Mutations at the interface of a nanobody with translation initiation factor 5A

The target is translation initiation factor 5A from Hyperthermus butylicus. The site lies mostly on its β-strands, with adjoining loops and a short helical stretch, and mixes hydrophobic and charged side chains.

Target sequence: MSVTYATLGELKVGSYIVIDGEPCRIVEMSKAKTGKHGSAKAHVVAVCLFSGNKKTLTAPVDARVEVPIIDKRIGQVIADMGDMVQIMDMETYETFEVEKPKDEDLKSKLQPGVEVEYWVVMGRYMITRVRGAPKS

Starting nanobody (VHH) sequence: DVQLVESGGGLVQPGGSLRLSCAASGFTDSIFQWGWFRQAPGKEREFIGSIFIILGVVFYAVSEKGRFTISRDNSKNTLYLQMNSLRPEDTAVYYCAADDHDDGEAFDYWGQGTLVTVSS

Predicted structure:
Amino acid sequence: MSVTYATLGELKVGSYIVIDGEPCRIVEMSKAKTGKHGSAKAHVVAVCLFSGNKKTLTAPVDARVEVPIIDKRIGQVIADMGDMVQIMDMETYETFEVEKPKDEDLKSKLQPGVEVEYWVVMGRYMITRVRGAPKS
Amino acid sequence: DVQLVESGGGLVQPGGSLRLSCAASGFTDSIFQWGWFRQAPGKEREFIGSIFIILGVVFYAVSEKGRFTISRDNSKNTLYLQMNSLRPEDTAVYYCAADDHDDGEAFDYWGQGTLVTVSS
């Protein structure tokens, strides 16, 4: 439903991984043999999608890890609620509140009527692009 | 598409400083993260750091020891790399790269690179 599974060694920089129950994007990954057994371990550094926090994971390359399912959707801003905006999904017409992006340039473009791309990840929402924004 | 152009490379003495610029054009508001890499002769491309636009955070590679600073000027669609205390080992072609949210693929757009030479 909200996650799938992979072995850690199948992932790479740019892959998504769940660490401590949070969906994160891998920004660094290294592998090293750590002992007499010949089994390699991976050290992962990732940035959490919603918190922005750095997380790390060290585990065998054959460890089973959770990978978040990212559902990419199109919405329209229907209300500006201060720190939040109300979005209507353009396919289902369902509405919900989403925090505005931290980036001031993107935040300033969120006005009623503007189309956005947003992600649904593990039951949470994030705006990832403003589609109606002026180009350059 | 996003188009990236680096500038500011050149010859600098050890211990010196240099600031690289990366000008972005095209659909720049689609950028998810925007960052710097380098590649020394005969070596693999090395990540230096990036800014995650949506999150407003800058992340540096674990190997980075605080000599480099990444910053962004939103009004000019420009990303900077400030490099201080340069060493001969920092000699490389420096690349600006951007990622526009593609599934599982890191950094889809690349500049042509700018050469930094650190020589005594």

Residues are numbered sequentially along each chain, not by an antibody scheme. All structures and outcomes described here are computed predictions, plausible but untested by experiment. Each variant is made from and compared with the parent, the best design so far.

The first variant combines Phe27Gln and Gln33Ile in CDR1 with Ile54Met in CDR2. In the parent, Phe27 has no stable contact, Gln33 grazes target Arg25, and Ile54 rests on target Met126 and Thr128. The variant is thought to leave the binder about as able to bind the target, and is not kept. Ile33 lies against target Arg25, and Met54 reaches target Pro101, Leu106 and Ile127, but contacts lost elsewhere may offset these gains.

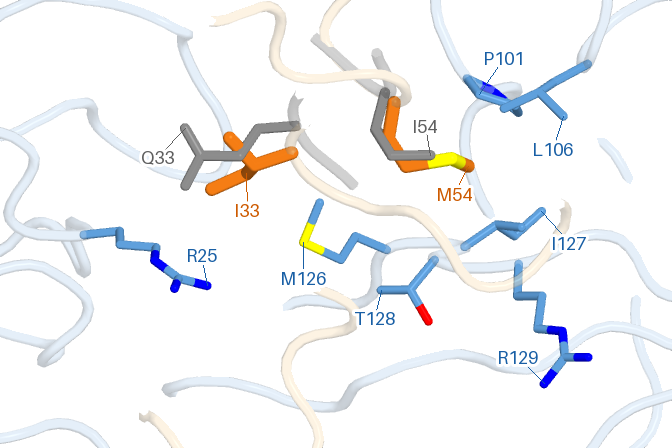
Ile54Met and Gln33Ile near target Arg25, Leu106 and Thr128, with old side chains gray, new ones orange and target residues blue. Dashes in these pictures mark polar contacts in a single prediction; the text goes by what most predictions agree on, which may be fewer bonds.

Asp99Met replaces a CDR3 residue that forms a salt bridge with target Arg25. Should it be adopted, the model suggests the target will probably be held more weakly, so the parent stays. Met99 touches target Gly14 and Arg25 without pairing charges, and binder His101 loses contact with target Lys72 and Trp119. In this form of the loop, the new packing may not repay those losses.

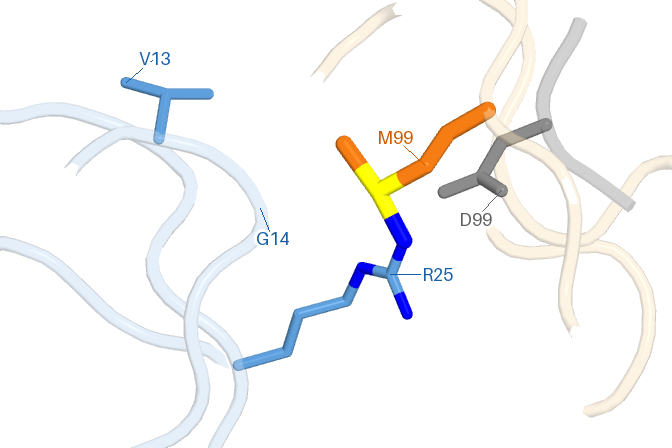
Asp99Met with target Val13, Gly14 and Arg25.

The next variant carries Leu55Ile and Phe59Val in CDR2 and Gly104Phe in CDR3. Leu55 and Gly104 only brush the target, near its Leu49 and Tyr16 respectively, while Phe59 covers target Val27, Glu28, Val45, Val47 and Lys54. Given these mutations, the binder is predicted to bind far better, and all three are carried forward. Ile55 settles against target Leu49 and Phe104 against target Tyr16, while the smaller Val59 gives up target Glu28 and Val45. Turning glancing contacts into hydrophobic packing plausibly helps, although no single mutation can be credited.

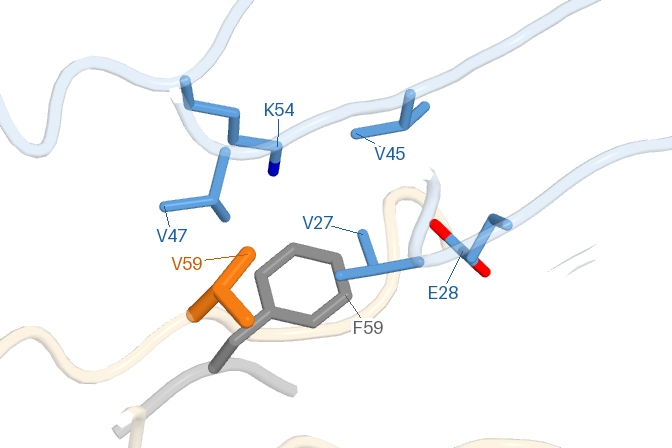
Phe59Val with target Val27, Glu28, Val45, Val47 and Lys54.

Asp99Met is then paired with His101Pro. In the parent, Asp99 pairs with target Arg25, while His101 makes a backbone hydrogen bond to target Lys72 and touches target Trp119, Thr128 and Arg129. This variant is predicted to leave the binder better able to bind, and becomes the parent. Pro101 sits on target Trp119 and Thr128, and target Arg25 receives packing from Met99 and a hydrogen bond from binder Gln33. Proline may stiffen the loop in a shape that accommodates methionine, but it is not tested alone.

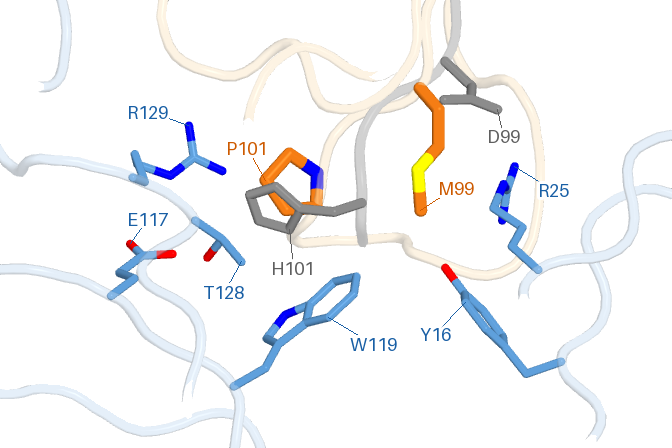
His101Pro and Asp99Met with target Arg25, Trp119, Thr128 and Arg129.

Ile54Glu, Pro101Leu and Asp102Trp are made together. Binder Ile54 contacts target Pro101, Met126 and Thr128, the binder's own Pro101 contacts target Trp119 and Thr128, and Asp102 forms a salt bridge with target Arg129. Should these mutations be adopted, the target is expected to be held far more weakly, and they are dropped. The model cannot place this binder reliably, so its contacts are unknown. A charge on a largely nonpolar patch, a looser loop and a lost salt bridge are all possible causes.

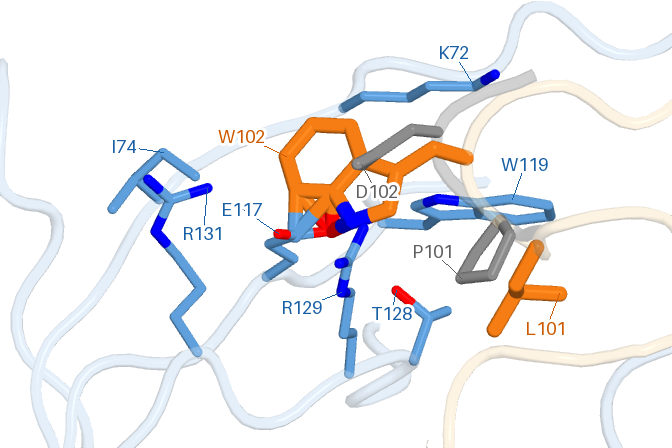
Asp102Trp and Pro101Leu with target Glu117, Trp119, Thr128 and Arg129.

Ile54Val and Val58Thr alter CDR2, where Ile54 lies on the patch around target Met126 and Val58 has no lasting contact. With both, the binder is predicted to bind much as before, and the parent stands. Val54 keeps the same packing partners and the backbone hydrogen bond to target Lys102, while Thr58 stays clear of the target, which may explain the tolerance.

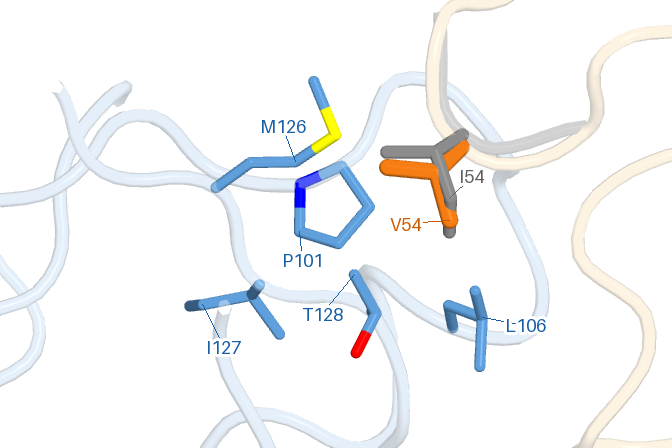
Ile54Val with target Pro101, Met126 and Thr128.

Ile55Val shortens the side chain resting on target Leu49. The variant is thought to leave binding about unchanged, and is not retained. Val55 meets target Phe50 and Gly52 instead, apparently exchanging one small packing surface for a comparable one.

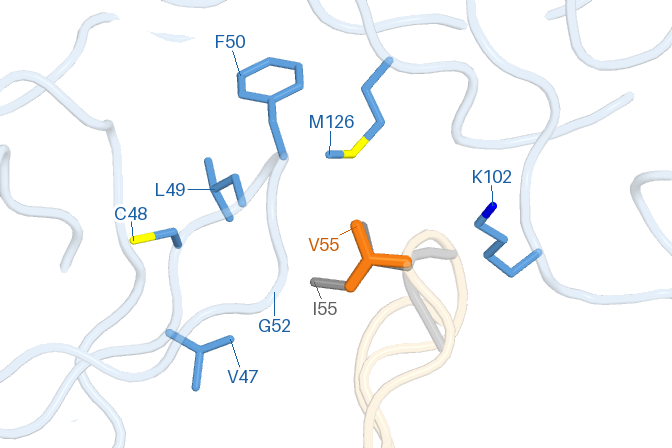
Ile55Val with target Leu49, Phe50 and Gly52.

Ile54Val alone trims one carbon from the side chain touching target Pro101, Met126 and Thr128. Should it be adopted, the target is expected to be held about equally tightly, so the parent is unchanged. Those contacts and the backbone bond to target Lys102 persist, suggesting that either branched residue covers the patch adequately.

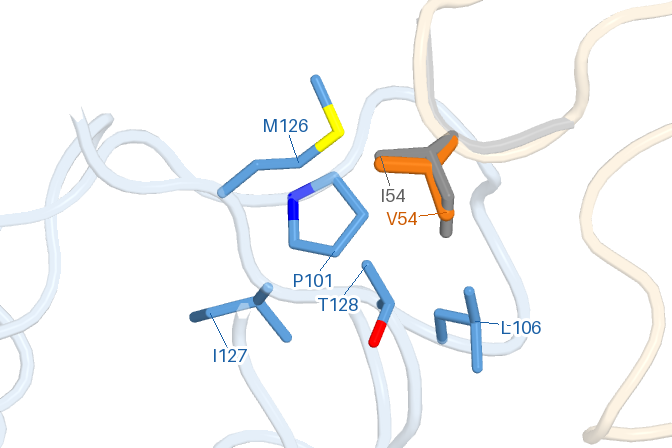
Ile54Val beside target Pro101, Leu106, Met126 and Thr128.

Another variant joins Ile54Val to Trp34Met in CDR1 and Ala106Gly in CDR3. Ile54 occupies the same patch, Trp34 has no stable target contact, and Ala106 skims target Arg25. Given this set, the binder is predicted to bind far worse, and the set is discarded. Neither Met34 nor Gly106 engages the target, Val54 loses target Thr128, and binder Asp100 loses a salt bridge to target Arg129. Since Ile54Val alone is neutral, the cause likely involves one or both of the other mutations.

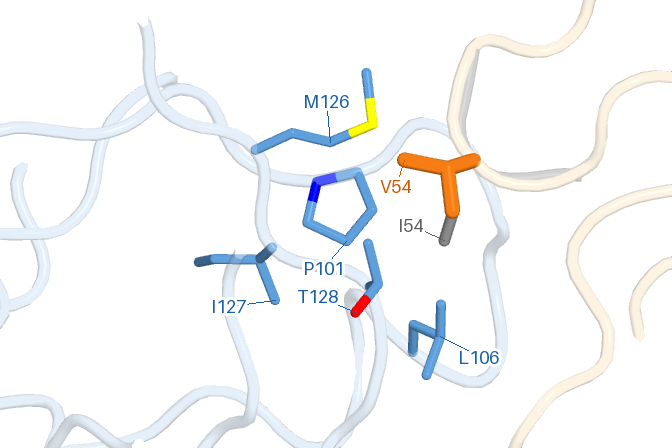
Ile54Val near target Pro101, Met126, Ile127 and Thr128.

Ile54Val, Val58Thr and Ala106Gly are next combined on the same parent, where Ile54 sits by target Met126, Val58 is off the interface and Ala106 just reaches target Arg25. The variant is predicted to leave the binder better able to bind, and all three mutations are kept. Gly106 forms backbone hydrogen bonds with target Gly14 and Arg25. The other two mutations were neutral as a pair, which points to glycine in this setting. Removing the methyl group may let the main chain approach the target.

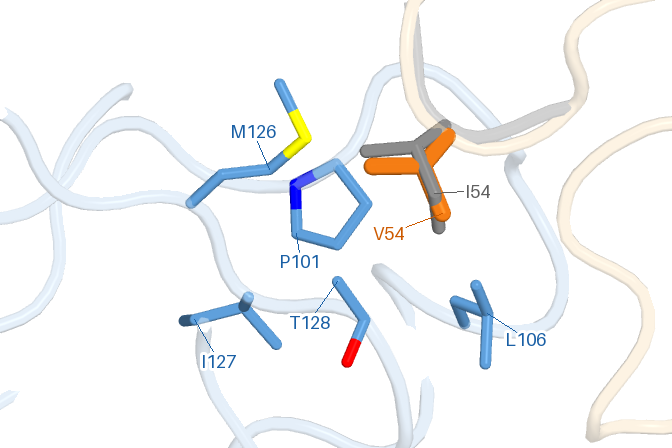
Ile54Val among target Pro101, Leu106, Met126 and Thr128.

Trp34Met is now made alone, at a position with no persistent target contact. Should it be adopted, the target is expected to be held far more weakly, so tryptophan stays. Met34 also makes no contact, but nearby binder Ser30 and Phe32 lose target Arg129 and Thr128, respectively. The large ring probably supports CDR1 from within the nanobody, which would fit both variants that lack it.

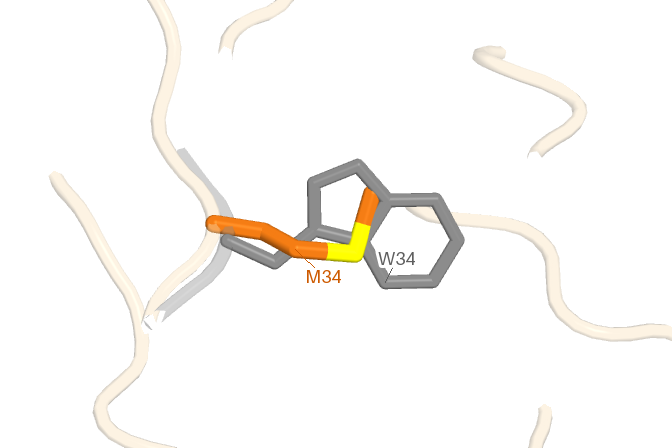
Trp34Met, with no target residue near enough to be drawn.

Phe52Trp enlarges a CDR2 ring lying on target Arg25, Val27 and Val47. With this mutation, the binder is predicted to bind far worse, and phenylalanine is retained. Trp52 keeps those partners and adds target Leu49, but binder Phe32 loses target Leu49 and Thr128, and binder Ser30 loses target Arg129. The bulkier ring may crowd CDR1 out of position.

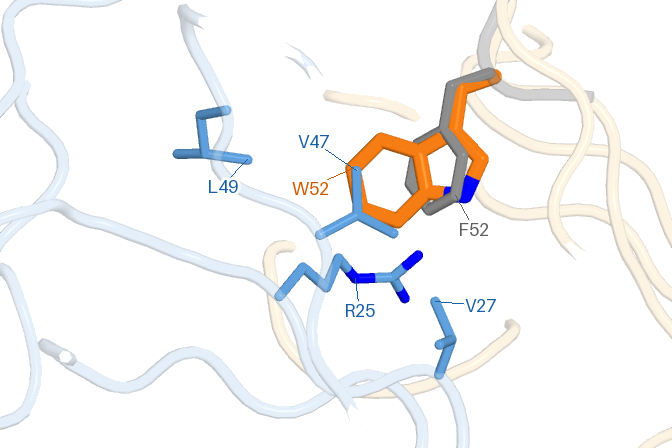
Phe52Trp with target Arg25, Val27, Val47 and Leu49.

Asp108Pro changes a residue near the end of CDR3 that has no stable target contact. The variant is predicted to leave the binder better able to bind, and becomes the parent. Pro108 does not engage the target either, so direct contacts do not explain the gain. Binder Phe104 and Glu105 gain packing against target Tyr16, perhaps because proline restrains the loop in a suitable shape.

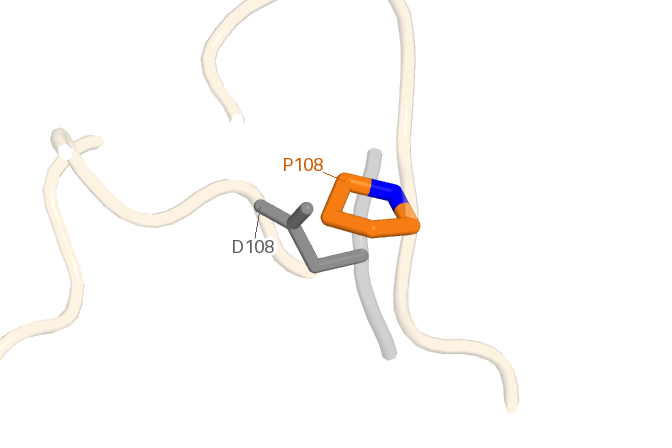
Asp108Pro, with no target residue close enough to show.

Gln33Glu is paired with Val54Ile. Gln33 hydrogen-bonds to target Arg25, and Val54 rests on target Met126 and Thr128. Should both be adopted, the target is expected to be held about equally tightly, and the parent is kept. Glu33 forms a salt bridge with target Arg25, and Ile54 adds target Leu106. The cost of stripping water from a charged group may cancel the benefit of pairing it.

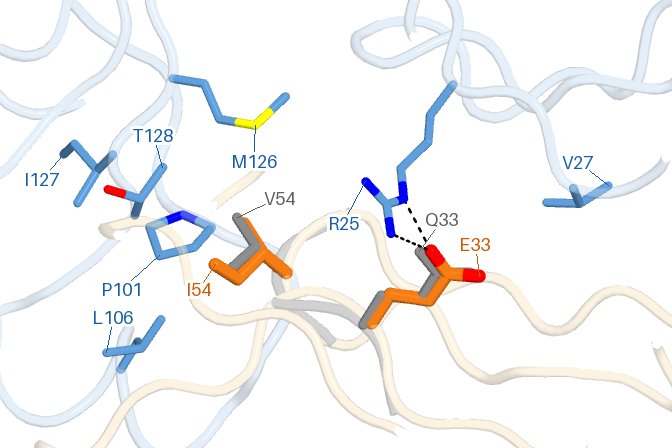
Val54Ile and Gln33Glu with target Arg25, Leu106, Met126 and Thr128.

The best design overall carries Ile54Val, Leu55Ile, Val58Thr, Phe59Val, Asp99Met, His101Pro, Gly104Phe, Ala106Gly and Asp108Pro. It is predicted to bind far better than the starting nanobody, with a confidently modelled interface.

Final sequence: DVQLVESGGGLVQPGGSLRLSCAASGFTDSIFQWGWFRQAPGKEREFIGSIFIVIGVTVYAVSEKGRFTISRDNSKNTLYLQMNSLRPEDTAVYYCAAMDPDDFEGFPYWGQGTLVTVSS

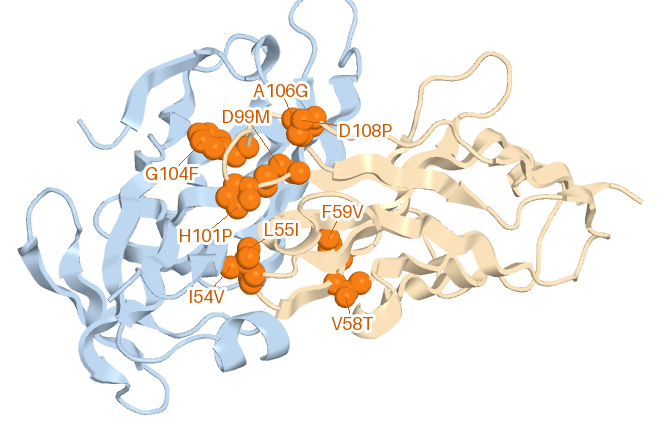
The whole final complex, with the target pale blue, the binder pale orange and side chains that differ from the start as orange spheres.

The predictions favor a binder that covers this target's strands with well-fitted hydrophobic side chains. Binder Phe32 spans target Leu49, Trp119, Met126 and Thr128, and binder Phe52 covers target Val27 and Val47, with Val59 alongside. Valine or isoleucine suits binder positions 54 and 55, and the backbone at 54 bonds to target Lys102. In CDR3, the favored combination places Pro101 on target Trp119, an aromatic ring at 104 on target Tyr16 and Gly106 against target Gly14, with proline at 108 away from the interface.

Among the charged target residues, Arg129 pairs with binder Asp102 and Asp103 with binder Arg72. Target Arg25 appears not to need an acidic partner once binder Gln33, Met99 and the CDR3 backbone surround it. The predictions disfavor replacing binder Trp34 with methionine, enlarging binder Phe52 to tryptophan, and combining Ile54Glu, Pro101Leu and Asp102Trp. They suggest that residues which hold the loops in shape deserve as much care as those that touch the target.